Researcher: The target is an ADF-H domain-containing protein from Tubulinosematidae.

Target sequence: MSQGAAGFPQCKAITDQVRIRKKFYFIFTIDPVNPLTYVAMKIRENDIQKKARDIIDKEDAVKVFLEMKNQIKKEQGCFIVYDFPFYSEDRFLGNVLCLFSYIPENVSVLSKVAFSRASLDLPDQLGVAKHIQFHSVKDLDYSEIHKCISSLKRN

Starting minibinder: DERREIREALRERAEQFREKGGAGLSEAERERAGEAFEELLDRWRDFEFTAEEADIMLDIAQILYRRR

Backbone model:
Amino acid sequence: MSQGAAGFPQCKAITDQVRIRKKFYFIFTIDPVNPLTYVAMKIRENDIQKKARDIIDKEDAVKVFLEMKNQIKKEQGCFIVYDFPFYSEDRFLGNVLCLFSYIPENVSVLSKVAFSRASLDLPDQLGVAKHIQFHSVKDLDYSEIHKCISSLKRN
Amino acid sequence: DERREIREALRERAEQFREKGGAGLSEAERERAGEAFEELLDRWRDFEFTAEEADIMLDIAQILYRRR
């Protein structure tokens, strides 16, 4: 489905590494002005790999999430594949593989359309369990995401 | 149905812009076309577009916002 965009096989390989908890998250982007191909131009690896299943308690999970947020450039769209830990009353219950799609409001219409277009295909192509789209960095909130994931797990 | 009509309208709009967008649009005409296109983007948020429709939206955006 993603037809040979440069960097996509690498994004998929890193997503697989996040899925098996070898990496905590990574950030990538695309070049919205390339009219010939949809291309992943920037792949950013920021992996905290100590112990796969027991590396963080709830407080540390929030710290890693804030670290990730500090890497988002407000004026640039991006995608984040994130191994999101899920808790019930402070007890670790597991992880959910998430894709967060950042489509900032104060960028060109071309960028907004290009990132929206990519956001349509990526969840299936990467095989993520949850997809959240956001338009301002402040809207990417740990508690809100955790709540959203909690409602899905109640199925 | 409605989705097919939207797709056809988007294709028509893209062809019109390709014929005119590089050669004959004033700054005012581009601004008005941009406003109309942004209204179509609101339909994206309220009406799920397919991958094909999103490709057409990207083509239109390339024509309208490819400024020098």
């Amino acid at each position: 489905m993603s037809q040979g965009a440069a960097g996509f096989p690498q994004c998929k390989a890193i997503t697989d590494q996040v899925r098996i908890r070898k990496k905590f998250y990574f950030i990538f982007t695309i070049d919205p002005v390339n009219p010939l191909t949809y291309v992943a131009m920037k792949i950013r690896e920021n992996d905290i790999q100590k112990k796969a299943r027991d590396i963080i308690d709830k407080e540390d999970a929030v710290k890693v999430f804030l670290e990730m947020k500090n890497q988002i450039k407000k004026e640039q769209g991006c995608f984040i594949v994130y191994d999101f830990p899920f808790y019930s009353e402070d007890r670790f219950l597991g992880n959910v593989l998430c894709l967060f799609s950042y489509i900032p409001e104060n960028v060109s219409v071309l960028s907004k359309v290009a990132f929206s277009r990519a956001s349509l295909d990526l969840p299936d192509q990467l095989g993520v369990a949850k997809h959240i789209q956001f338009h301002s960095v402040k809207d990417l909130d740990y508690s809100e995401i955790h709540k959203c994931i909690s409602s899905l797990k109640r199925n | 149905d409605e989705r097919r009509e939207i797709r056809e309208a988007l294709r028509e709009r893209a062809e019109q812009f390709r014929e005119k967008g590089g050669a004959g649009l004033s700054e005012a005409e581009r601004e008005r076309a941009g406003e109309a296109f942004e209204e179509l983007l609101d339909r994206w948020r309220d009406f799920e577009f397919t991958a094909e429709e999103a490709d057409i939206m990207l083509d239109i955006a390339q024509i309208l916002y490819r400024r020098r």

Modeller: All structures and binding outcomes here are computed, and none has been checked by experiment.

Researcher: After F49->K/A54->P/L58->R/Y65->R, is the binder predicted to attach better?

Modeller: No, less well, and no reliable pose emerges. In the starting binder, loop residue F49 grazes target L120, while in helix 3, A54 rests on target R117, L58 on V113 and A114, and Y65 on V109. Putting charges against these hydrophobic surfaces is probably costly, and proline may distort the helix. The starting design remains the current lead.

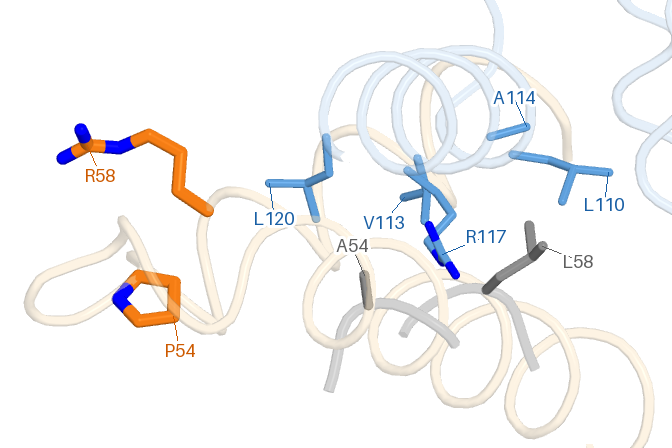
L58->R and A54->P laid onto the earlier pose near target V113, A114 and R117, with old side chains gray, new ones orange and target residues blue. These views use one predicted model apiece and draw its polar contacts as dashes; some don't hold up in repeat predictions, and the text doesn't count them.

Researcher: What is the predicted verdict on L41->V/A54->G/D59->R/Y65->H: help, hindrance or neither?

Modeller: A large help, and this becomes the current lead. In helix 2, L41 touches target V113, whereas the smaller V41 meets V109, K112 and V113. G54 only brushes target R117, H65 shifts to target V33 and L110, and position 59 makes no lasting contact either way. Binder D42 gains a salt bridge to target K112, and F49 settles against target L120. Smaller side chains may let the helices seat better, though no single replacement can take the credit.

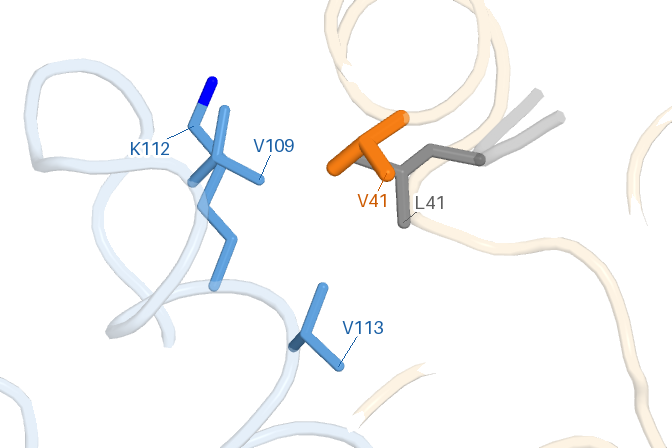
L41->V beside target V109, K112 and V113.

Researcher: What does R45->K/A51->V/D55->Q/L58->M do to predicted affinity?

Modeller: Lowers it sharply, leaving no trustworthy pose. In the current lead, R45 in helix 2 lies against target K112 and H135, A51 skims R117 and L120, D55 pairs with R117, and L58 covers P35, V113 and A114. Neutral glutamine cannot keep the salt bridge, and flexible methionine may fit less snugly than leucine.

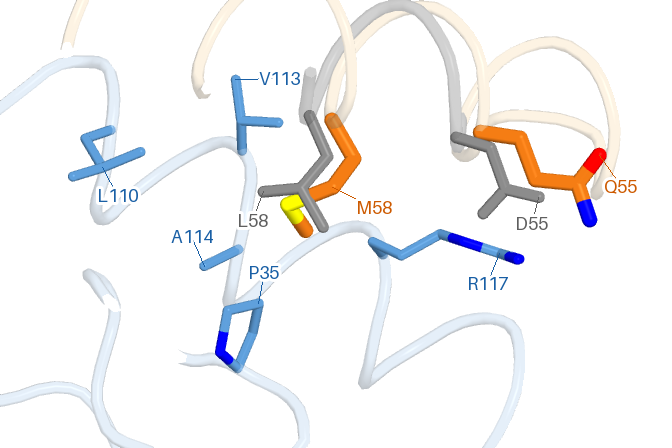
L58->M and D55->Q near target P35, V113, A114 and R117.

Researcher: Is R13->L/R45->A expected to help or hurt?

Modeller: Hurt. Binder position 13, in helix 1, stays off the target. A45 loses arginine's contacts with target K112 and H135. That removes a close pairing of positive charges, but the lost packing may matter more.

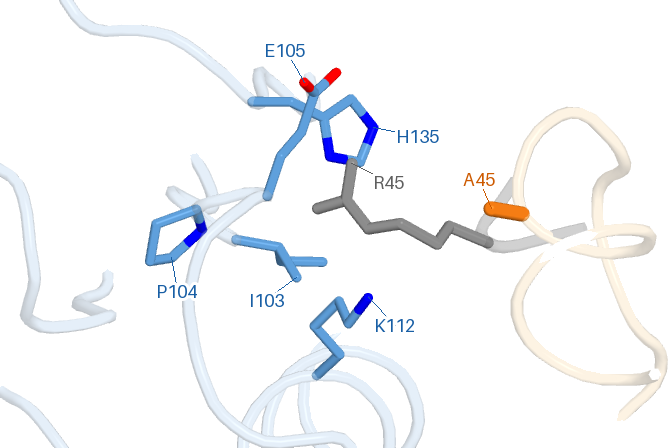
R45->A near target E105, K112 and H135.

Researcher: Does the modelled binder attach better after R45->Q/D46->E/F49->V/A61->V?

Modeller: No, less well. Q45 only grazes target Q133, and E46 lacks D46's hydrogen bond to target H135. F49 lies across target S116, R117 and L120, but V49 just brushes L120. V61 keeps alanine's contacts with target L110 and V113. Binder A51 gains a backbone hydrogen bond to target R117, apparently too little to offset the losses.

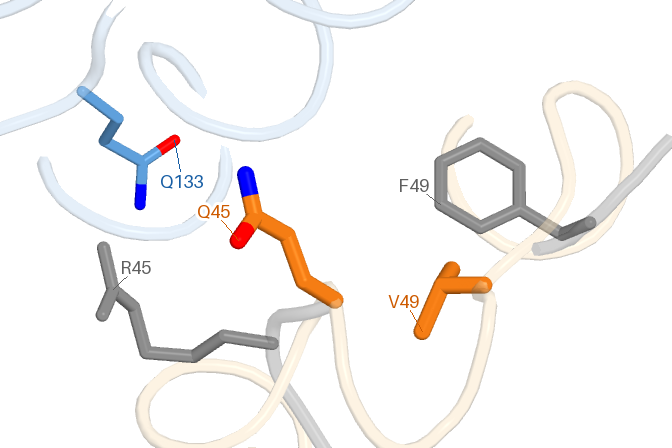
R45->Q and F49->V with target Q133, the old binder laid onto the new pose.

Researcher: And the predicted verdict on D46->G/Q62->D/H65->R?

Modeller: A major hindrance, with no dependable pose. Glycine removes the side chain that bonds to target H135 and may loosen helix 2. In helix 3, Q62 lightly touches target V33, P35 and L110, and H65 rests on V33 and L110. That nonpolar patch probably suits charged replacements poorly.

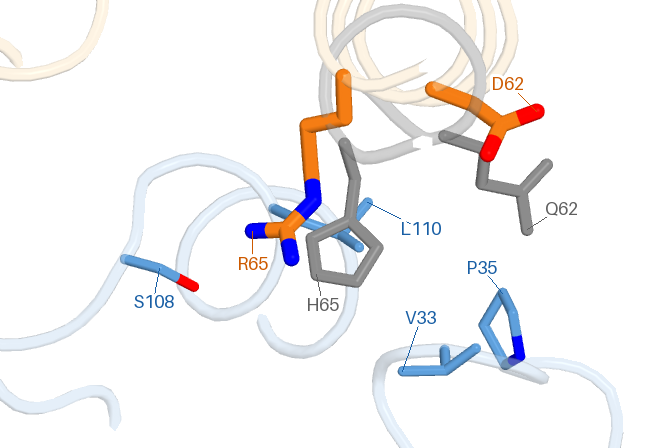
H65->R and Q62->D near target V33, P35 and L110.

Researcher: How does D42->E/F49->R/G54->Q/D55->E affect computed affinity?

Modeller: It falls steeply, and the binder cannot be placed with confidence. The acids that pair with target K112 and R117 keep their charge but grow longer. R49 would bring a positive charge beside target R117, where phenylalanine packs, and Q54 adds bulk where glycine just grazes it. Repulsion and crowding are both plausible.

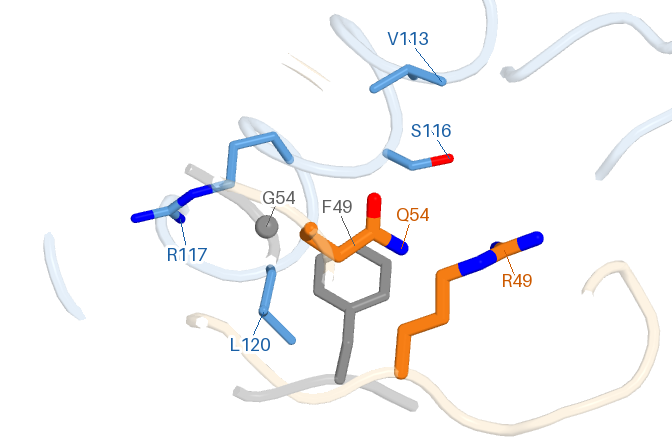
G54->Q and F49->R near target V113, S116, R117 and L120.

Researcher: Does G34->I/F37->L/A51->H help or hurt in the predictions?

Modeller: It helps, giving a new current lead. In helix 2, I34 reaches target V109, which glycine does not, and L37 keeps phenylalanine's contact there. In helix 3, H51 turns alanine's light touch into packing on target R117 and a hydrogen bond to D121. Binder W44 also gains target R117 and L120. Together these seem to outweigh the loss of D42's salt bridge and F49's packing.

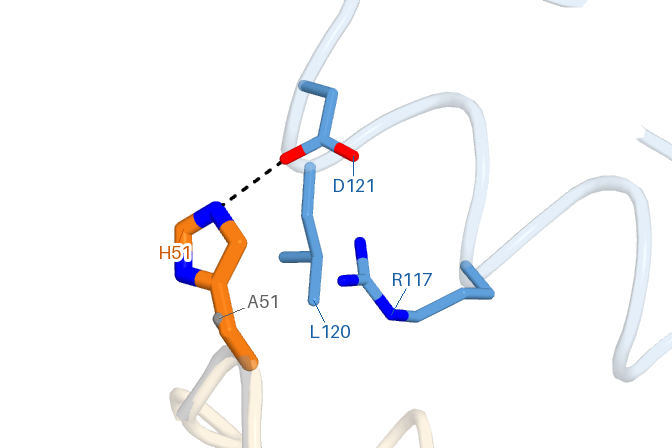
A51->H beside target R117, L120 and D121.

Researcher: Is attachment predicted to improve after R45->L/F47->V?

Modeller: No, it is far weaker. In the current lead, R45 forms a salt bridge with target E105 and lies against H135. Leucine keeps the H135 contact but cannot pair with an acid, a likely cost. Position 47, at the end of helix 2, has no regular target contact, so any effect there would be indirect.

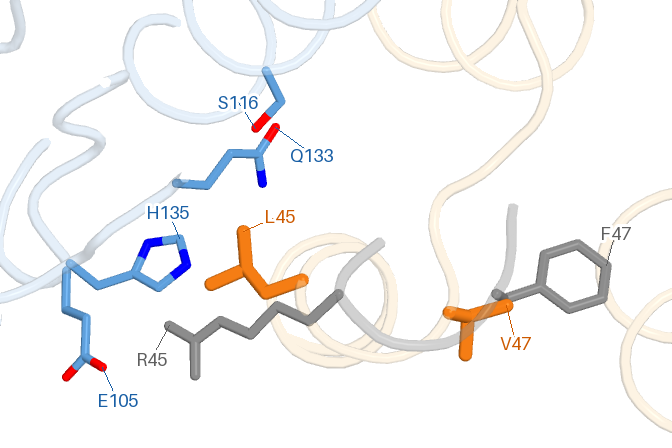
R45->L and F47->V near target E105, Q133 and H135.

Researcher: What verdict do the predictions give on E12->R/R13->L/F49->L?

Modeller: A help, so all three carry forward into the current lead. Binder positions 12 and 13 remain off the target, and L49 brushes target L120 just as F49 does. The contacts do not explain the gain.

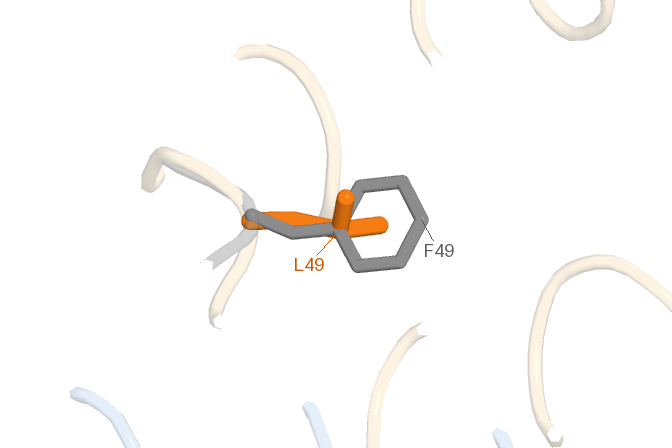
F49->L, with no target residue close enough to be drawn.

Researcher: What does D42->N/M57->L do to expected affinity?

Modeller: Lowers it greatly. In helix 3, M57 packs against target V113, while the shorter, branched leucine hardly reaches it. Binder E48 also loses target L120. Neither D42 nor N42 holds a target contact here, so poorer packing is the visible cost, though losing the negative charge may contribute.

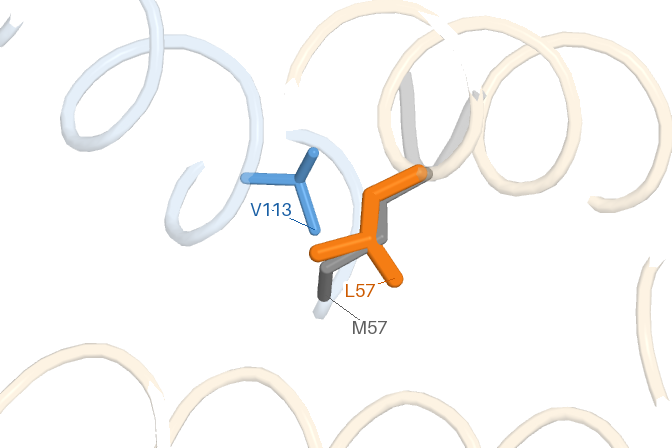
M57->L beside target V113.

Researcher: Is R45->Q/L49->P predicted to help or hurt?

Modeller: Help, and it becomes the current lead. Q45 gives up arginine's salt bridge to target E105 and hydrogen bond to H135, and rests on Q133 in a target strand. P49, like leucine, skims target L120. Binder D42 regains its bridge to target K112, while E48 and M57 lose packing. Proline may stiffen the loop. Since R45->Q also appears in an earlier, weaker design, its value may depend on its neighbours.

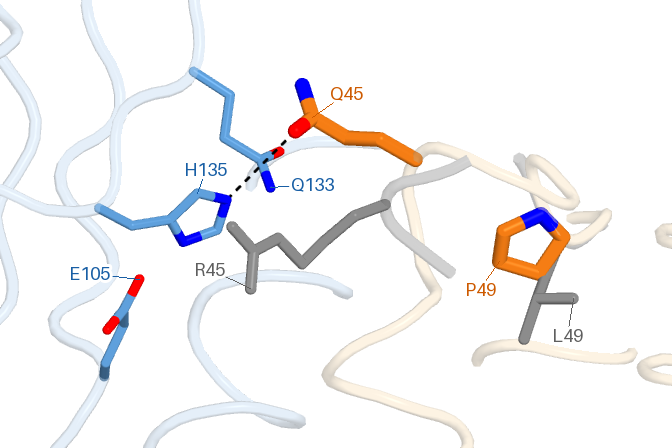
R45->Q and L49->P near target E105, Q133 and H135.

Researcher: After L37->F/E38->D/Q45->R/H65->N, does the modelled binder attach better?

Modeller: No, much less well. F37 keeps target V109 and V113, N65 keeps L110, and R45 trades Q133 for the bridge to E105 and contact with H135. But D38 touches target V109 instead of pairing with K112 as the longer E38 does, and binder W44 loses target R117. Those losses may dominate.

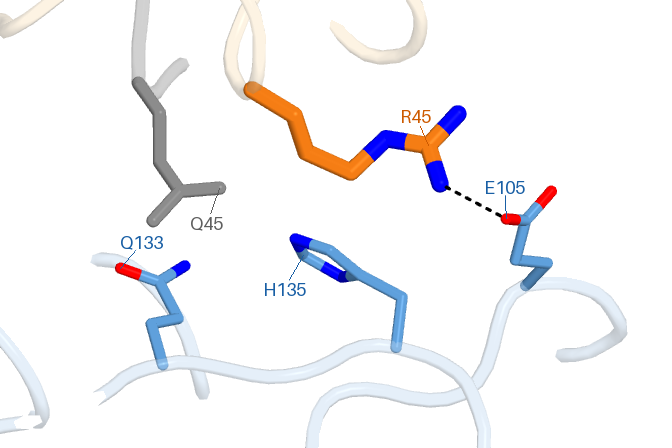
Q45->R near target E105, Q133 and H135.

Researcher: In the predictions, is Q45->A/M57->L a help, a hindrance or neither?

Modeller: A severe hindrance. A45 no longer reaches target Q133, and position 57 only grazes target V113 with either side chain. Binder P49 gains packing on target L120, but E38 and D42 both lose their bridges to K112, suggesting a looser hold by helix 2.

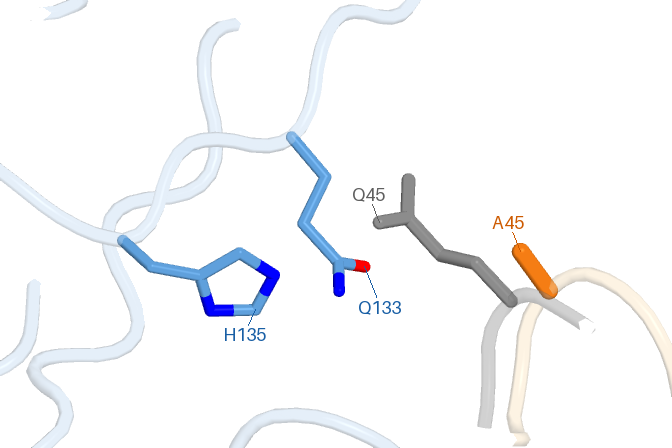
Q45->A near target Q133 and H135.

Researcher: What happens to predicted affinity with D42->N/Q45->A/F47->V?

Modeller: It drops. Neutral N42 reduces the salt bridge with target K112 to a faint contact, A45 loses target Q133, and position 47 stays off the target. Binder L58 picks up target P35, which seemingly cannot make up for the losses along helix 2.

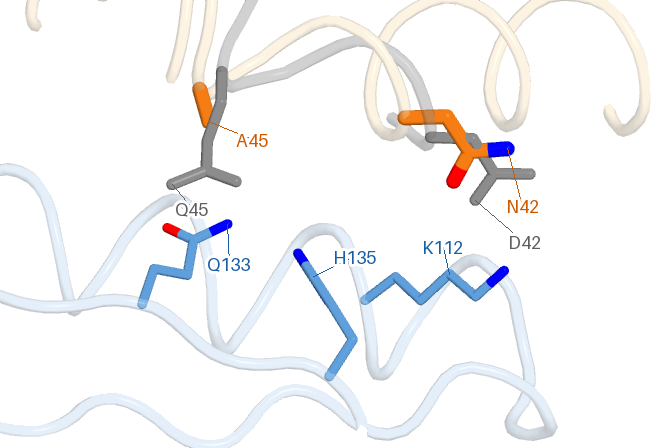
D42->N and Q45->A near target K112, Q133 and H135.

Researcher: Is D42->N/R43->K/W44->F expected to help or hurt?

Modeller: Hurt. N42 again gives up the bridge to target K112, and position 43 has no stable contact either way. W44 spans target S116, R117 and L120, while the smaller F44 holds none of them. Binder E48 and P49 gain target L120 and Q45 moves from target Q133 to H135, but this probably cannot replace the broad tryptophan ring and the charge pair.

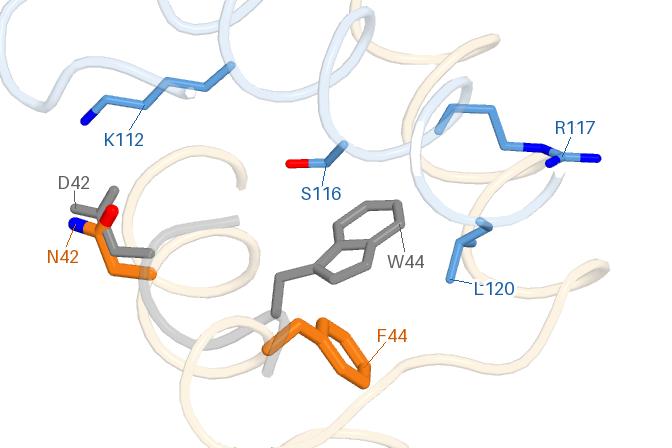
W44->F and D42->N near target K112, S116, R117 and L120.

Researcher: Does Q45->A/M57->L/R67->Q improve predicted attachment?

Modeller: No, it weakens it. A45 again loses target Q133, and L57, like methionine, only skims target V113. The decline is milder than with those two replacements alone, but position 67, in the binder's tail, has no lasting target contact to explain why.

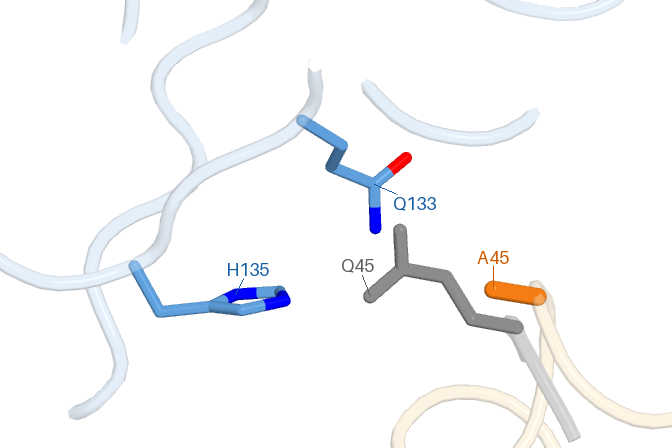
Q45->A near target Q133 and H135.

Researcher: What is the predicted verdict on L37->F/D42->W/P49->A?

Modeller: A large hindrance. F37 keeps target V109 but loses V113, and W42 replaces the bridge to target K112 with no steady contact. A49 packs more closely on target L120 than proline does, yet binder E38 loses its bridge, W44 loses target R117 and Q45 loses Q133. The bulky rings may unseat helix 2.

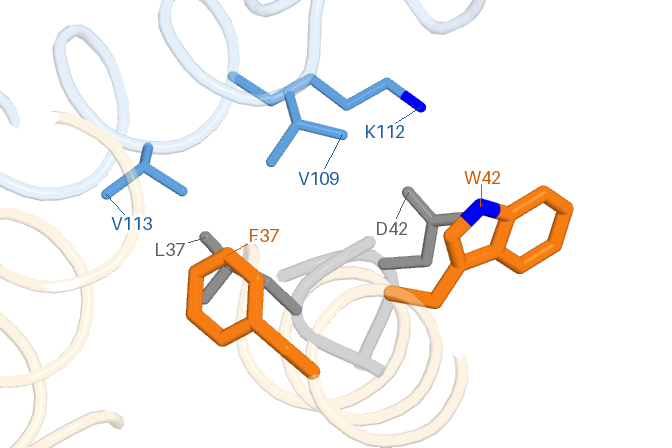
L37->F and D42->W near target V109, K112 and V113.

Researcher: Which design comes out best overall?

Modeller: The current lead, from the R45->Q/L49->P step. It has a confidently modelled interface and is predicted to bind far better than the start. Altogether it carries E12->R/R13->L/G34->I/F37->L/L41->V/R45->Q/F49->P/A51->H/A54->G/D59->R/Y65->H.

Its sequence is: DERREIREALRRLAEQFREKGGAGLSEAERERAIEALEELVDRWQDFEPTHEEGDIMLRIAQILHRRR

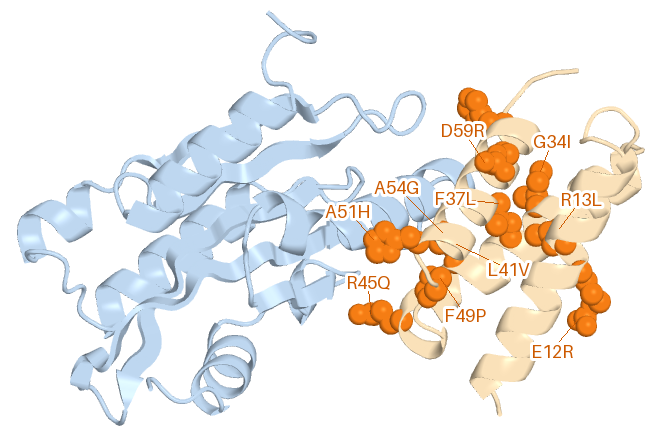
The final complex, target pale blue and binder pale orange, with side chains that differ from the start as orange spheres.

Researcher: What does this target want from a binder?

Modeller: The predictions favor compact hydrophobic side chains against the target helix bearing V109, L110, V113 and A114, supplied by binder L37, V41, L58 and A61, with H65 also on L110. They favor a broad aromatic, binder W44, across target S116, R117 and L120. Charged and polar partners complete the interface: binder E38 and D42 for target K112, D55 for R117, H51 for D121, and Q45 against Q133.

The predictions argue against charges facing the hydrophobic patches, neutralizing or resizing those acids, shrinking binder W44, alanine at 45, leucine at 57, and bulk at 42 or 54. These replacements all come in groups, so each preference is an inference from the combinations.